# Minibinder design against a MarR family regulator

The target is a DNA-binding MarR family transcriptional regulator from Intrasporangiaceae.

Target sequence: MSPRAARTLAGAGTDVAPGTAELAASLRSEVHALAARLREPARAGGITPTRLSALAALAGAPEGLRAGDLAGRMGVTAPTTTRLVDVLVEEGWVRRDRDPDDARATRLTLTRHGHDTLEAVRHESATRLATDLERLGPEDREILARAVPLLHALLAD

Starting binder sequence: SFASLSPEELEELREKMRRALERFFERKGGSRTIENNRELLDAGEVLEEAGVSEQDALRILDRLAGDDEDDFAPISFDDLLYVIFGDPDLDALQ

All structures and effects on binding are computed rather than measured, so they may be mistaken.

Variant 1. L58T scores far below the starting design, which is the first baseline. Leu58, in the binder's third helix, packs against target Thr50 and Val76, whereas the variant has no reliable docked model. Threonine is shorter and more polar, and probably covers this patch less well.

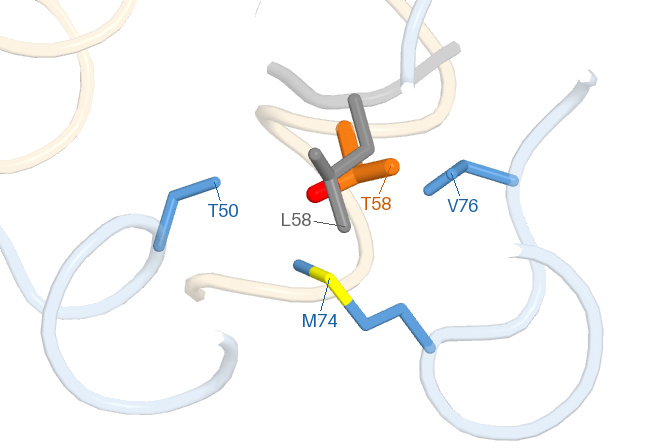
L58T near target Thr50, Met74 and Val76, with the old side chain gray, the new one orange and target residues blue. Here and below, any dashes link polar atoms that lie close in one sampled model; the description keeps to bonds found in a majority of the models.

Variant 2. L58F is expected to reduce affinity. Phenylalanine keeps the position hydrophobic, yet the binder is no longer placed with confidence. Together with the threonine result, this suggests that the space beside target Thr50 and Val76 selects for leucine's size and shape.

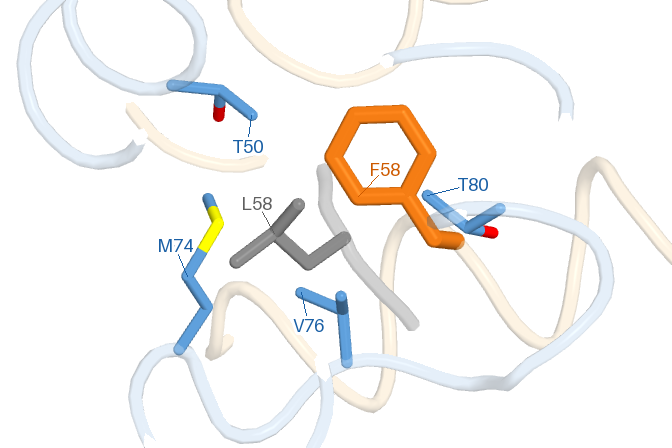
L58F with target Thr50, Met74, Val76 and Thr80.

Variant 3. With L41K, the modelled interface deteriorates sharply. Leu41, in the binder's second helix, rests on target Leu84 and Val87. The lysine variant does not dock convincingly, plausibly because it brings a charge onto a nonpolar patch flanked by target arginines.

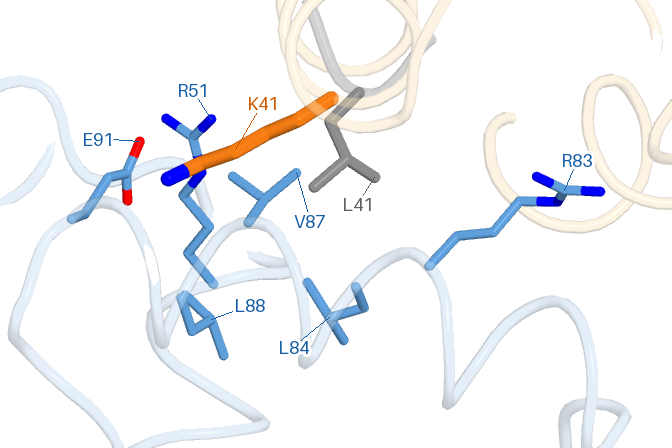
L41K overlaid on the baseline pose, among target Arg51, Arg83, Leu84 and Val87.

Variant 4. L40D is expected to hurt binding badly. Binder Leu40 only grazes target Arg83, and no dependable pose emerges with aspartate. So small a contact does not explain the loss, though aspartate's poor helix propensity might weaken the second helix.

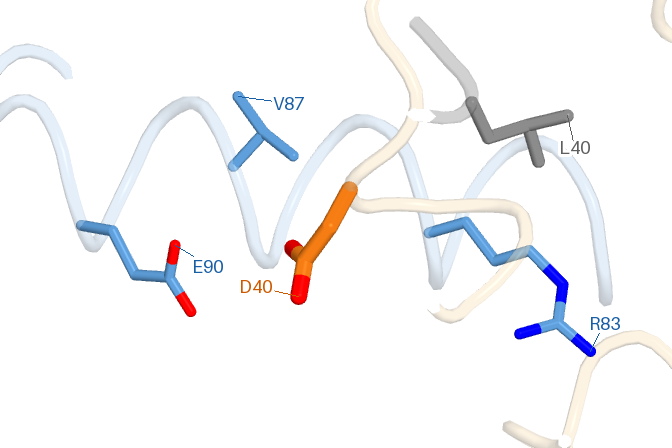
L40D overlaid on the baseline pose, near target Arg83, Val87 and Glu90.

Variant 5. N37Q scores well below the baseline. Asn37, in the binder's second helix, packs against target Arg83 and hydrogen-bonds to both Arg83 and Asp86. Glutamine offers the same amide one carbon further out, but leaves the docking uncertain, so reach may matter here.

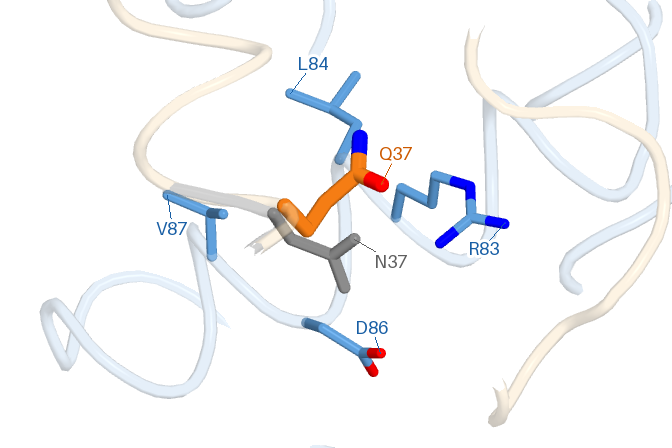
N37Q overlaid on the baseline pose, beside target Arg83, Asp86 and Val87.

Variant 6. R38N and E54T together are expected to reduce affinity. Binder Arg38 forms salt bridges with target Glu90 and Glu91 and packs on Val87, although it sits near the like-charged Arg51. Binder Glu54, in the third helix, touches target Pro49 and Thr50 and hydrogen-bonds to Ser53. Losing the salt bridges could be costly, but the variant's pose is unreliable and the two effects cannot be separated.

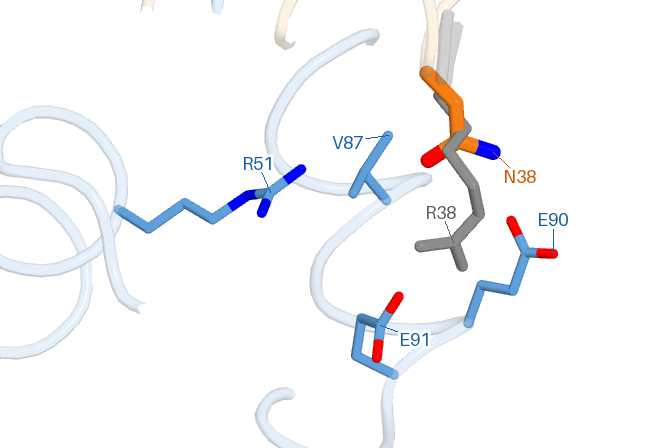
R38N with target Arg51, Val87, Glu90 and Glu91.

Variant 7. E69G scores below the baseline. Glu69, in a binder loop, leans on target Pro79. Glycine has no side chain to do this and may also loosen the loop, although the complex is too uncertain to show either effect.

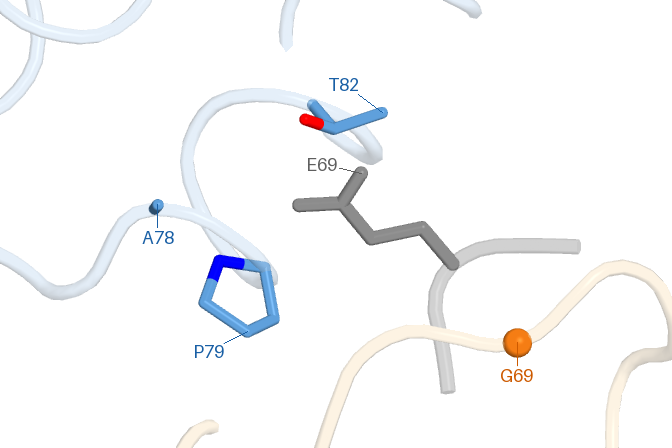
E69G near target Ala78, Pro79 and Thr82.

Variant 8. The modelled interface deteriorates with E54Y and A65S, and no trustworthy pose remains. Tyrosine may be too bulky for the spot binder Glu54 occupies beside target Pro49, Thr50 and Ser53. Binder Ala65, in the third helix, hydrogen-bonds to target Arg83 through its backbone, which serine could in principle also do. Neither mutation can be blamed alone.

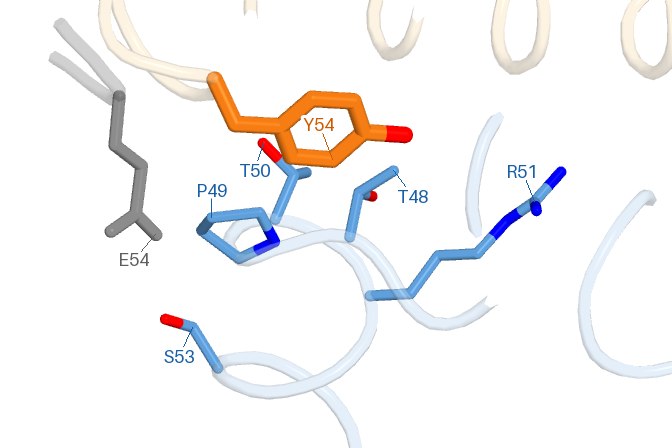
E54Y overlaid on the baseline pose, beside target Pro49, Thr50 and Ser53.

Variant 9. E48V with E49L is expected to enhance affinity greatly, and the pair becomes the baseline. In the binder's second helix, Glu48 packs on target Pro49 and hydrogen-bonds to Thr50, while Glu49 hardly reaches Arg43. Val48 gives up that hydrogen bond, keeps Pro49, and adds packing and a backbone hydrogen bond with target Arg39. Leu49 lies against target Pro41 and Pro49. Proline rings likely suit nonpolar partners better than carboxylates, though the credit belongs to the pair. Nearby, binder Glu45 gains a hydrogen bond to target Thr48.

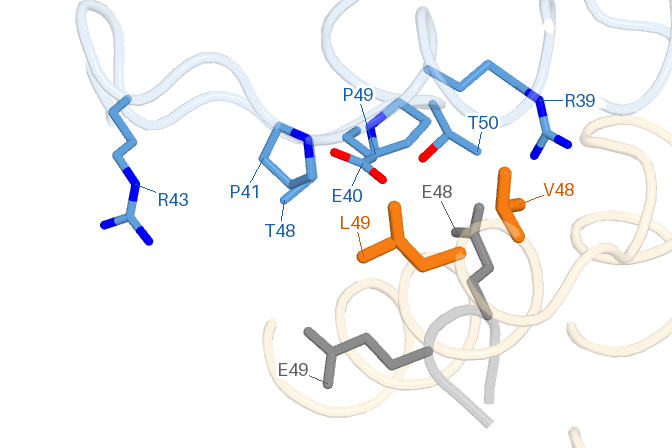
E48V and E49L with target Arg39, Pro41, Arg43, Pro49 and Thr50.

Variant 10. N37D with A65Y scores about level with the baseline and is not kept. Binder Asp37 trades asparagine's hydrogen bond to target Arg83 for a salt bridge, but lies close to the negative Asp86. Binder Tyr65 packs on target Thr80 as well as Arg83, which alanine already touches. Gains and penalties may simply cancel.

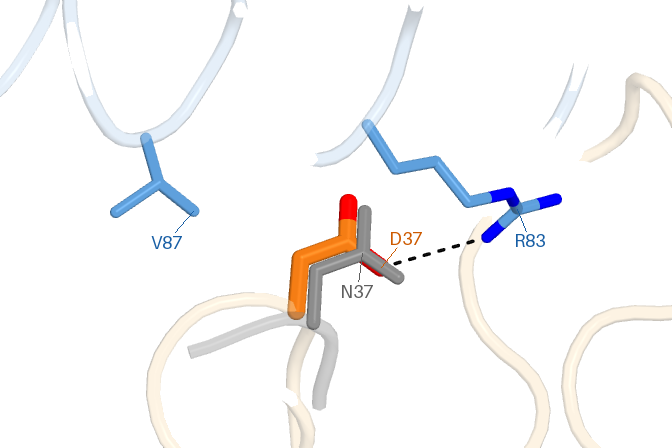
N37D beside target Arg83 and Val87.

Variant 11. L58T, now on the baseline carrying Val48 and Leu49, is expected to hurt binding. This time the complex can be interpreted: binder Thr58 touches target Val76 and Thr80 but loses leucine's contact with Thr50. Binder Glu54 also stops packing on Thr50. The shorter side chain again seems to fill the site less well.

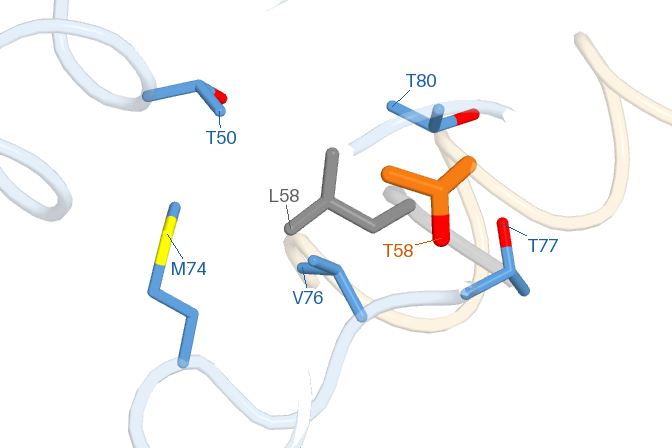
L58T with target Thr50, Val76, Thr77 and Thr80.

Variant 12. D62L causes a steep drop in predicted affinity. Asp62, in the binder's third helix, hydrogen-bonds to target Thr77 and Thr80, including the backbone of Thr77. Leucine's side chain can make none of these bonds, which probably explains why the variant finds no convincing pose.

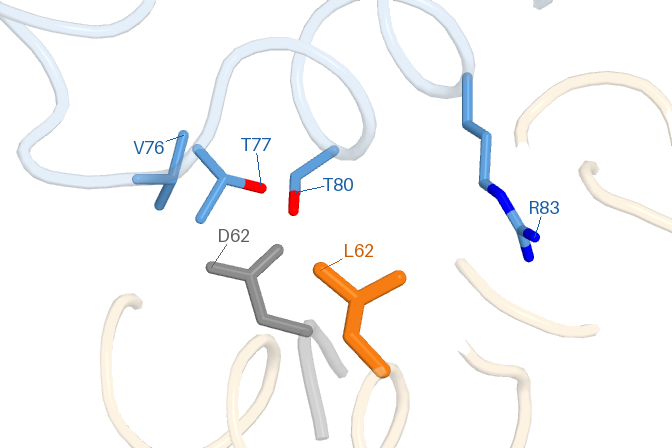
D62L near target Val76, Thr77, Thr80 and Arg83.

Variant 13. L41I scores above the baseline and is carried forward. Binder Ile41 keeps leucine's packing on target Leu84 and Val87 and also reaches Arg83. Binder Asn37 regains a hydrogen bond to target Asp86 that disappeared in variant 9, while binder Leu58 loses contact with Thr50. Unlike lysine, isoleucine keeps the patch nonpolar, and its branching may fit a little more closely.

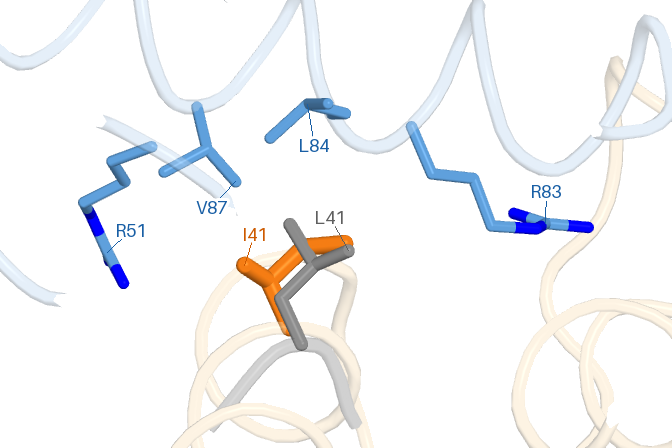
L41I among target Arg51, Arg83, Leu84 and Val87.

Variant 14. The modelled interface improves with E54I, which joins the baseline. By now binder Glu54 only hydrogen-bonds to target Ser53, and isoleucine exchanges that bond for packing on Thr50. Along the same helix, Gln55 gains contacts with target Val76 and the Thr77 backbone and Leu58 reaches Thr80, although Asp62 loses its bond to the Thr77 backbone. A medium-sized nonpolar residue may seat this helix better. The earlier threonine and tyrosine results agree, but both involve a second mutation.

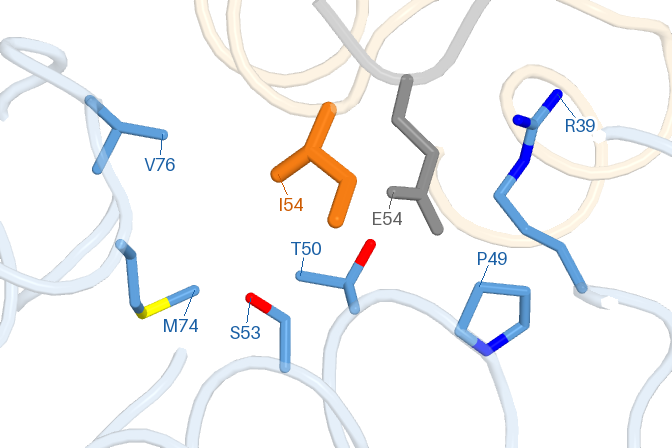
E54I with target Pro49, Thr50, Ser53 and Val76.

Variant 15. E45P with L49M scores far below the baseline and cannot be docked reliably. Binder Glu45 hydrogen-bonds to target Thr48, Thr50 and the backbone of Thr50 and Arg51, and forms a salt bridge with Arg51. Proline cannot supply this network and tends to break helices. It is the likelier cause, although methionine may also disturb binder Leu49's packing on target Pro41 and Pro49.

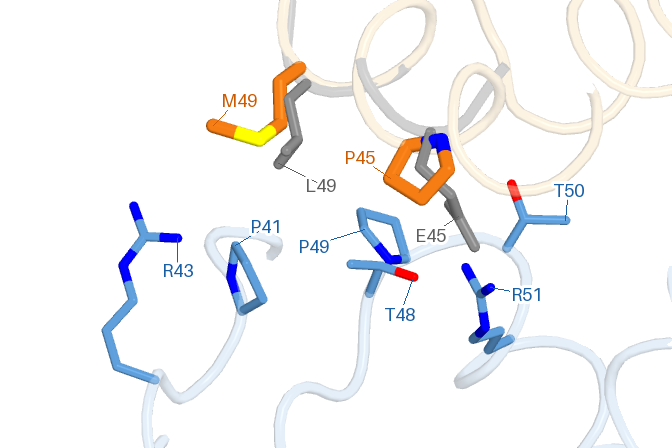
E45P and L49M overlaid on the baseline pose, near target Pro41, Thr48, Pro49, Thr50 and Arg51.

Variant 16. N37R and A65D are expected to reduce affinity severely. Binder Asn37 hydrogen-bonds to and packs on target Arg83, which binder Ala65 now only brushes. Arginine would put a long, positive side chain beside Arg83, while aspartate may destabilize the third helix. With no credible pose and two changes at once, both explanations remain tentative.

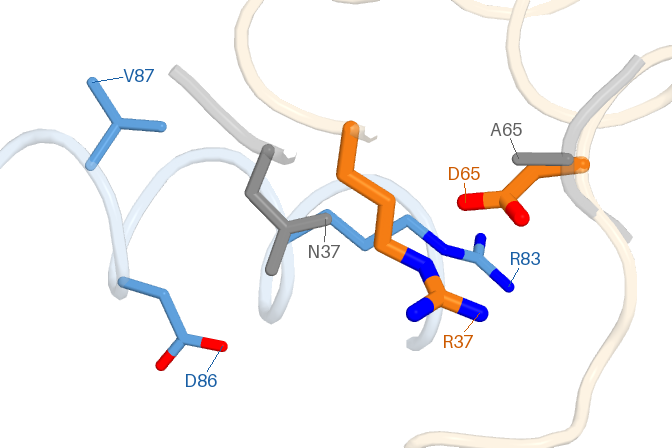
N37R and A65D overlaid on the baseline pose, near target Arg83, Asp86 and Val87.

The best design is variant 14, carrying L41I, E48V, E49L and E54I. It scores far above the start, and its interface is predicted with confidence.

Final binder sequence: SFASLSPEELEELREKMRRALERFFERKGGSRTIENNRELIDAGEVLVLAGVSIQDALRILDRLAGDDEDDFAPISFDDLLYVIFGDPDLDALQ

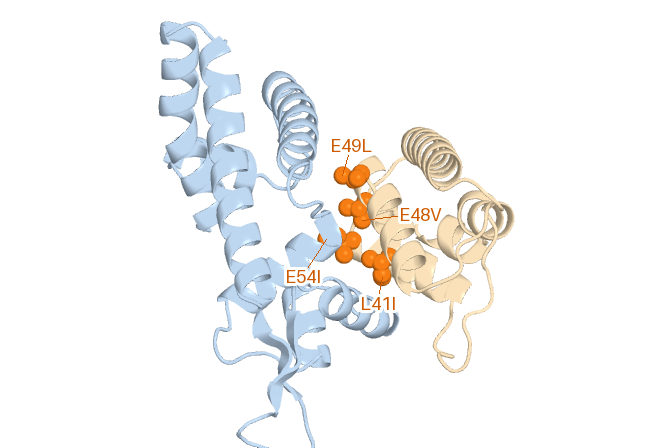
The final complex, with the target pale blue, the binder pale orange and side chains that differ from the start shown as orange spheres.

For this target, the predictions favor medium-sized aliphatic side chains arranged around a few polar anchors on the binder's second and third helices. Ile41 covers target Leu84 and Val87, Val48 and Leu49 cover the Pro41 and Pro49 region, Ile54 meets Thr50, and Leu58 lies on Val76 and Thr80.

Among the polar positions, the models favor keeping binder Glu45 against target Thr48 to Arg51, Asp62 at Thr80, and a short side chain such as Asn37 beside Arg83. Binder Asp42 also pairs with target Arg51, and Gln55 hydrogen-bonds to Thr77, but neither is mutated here.

The predictions argue against lysine at binder position 41, aspartate at 40, threonine or phenylalanine at 58, glycine at 69, longer side chains at 37 and, probably, proline at 45. Nonpolar replacements are expected to help where a glutamate faces prolines or the edge of Thr50, and to hurt where a carboxylate holds several hydrogen bonds, as Asp62 does.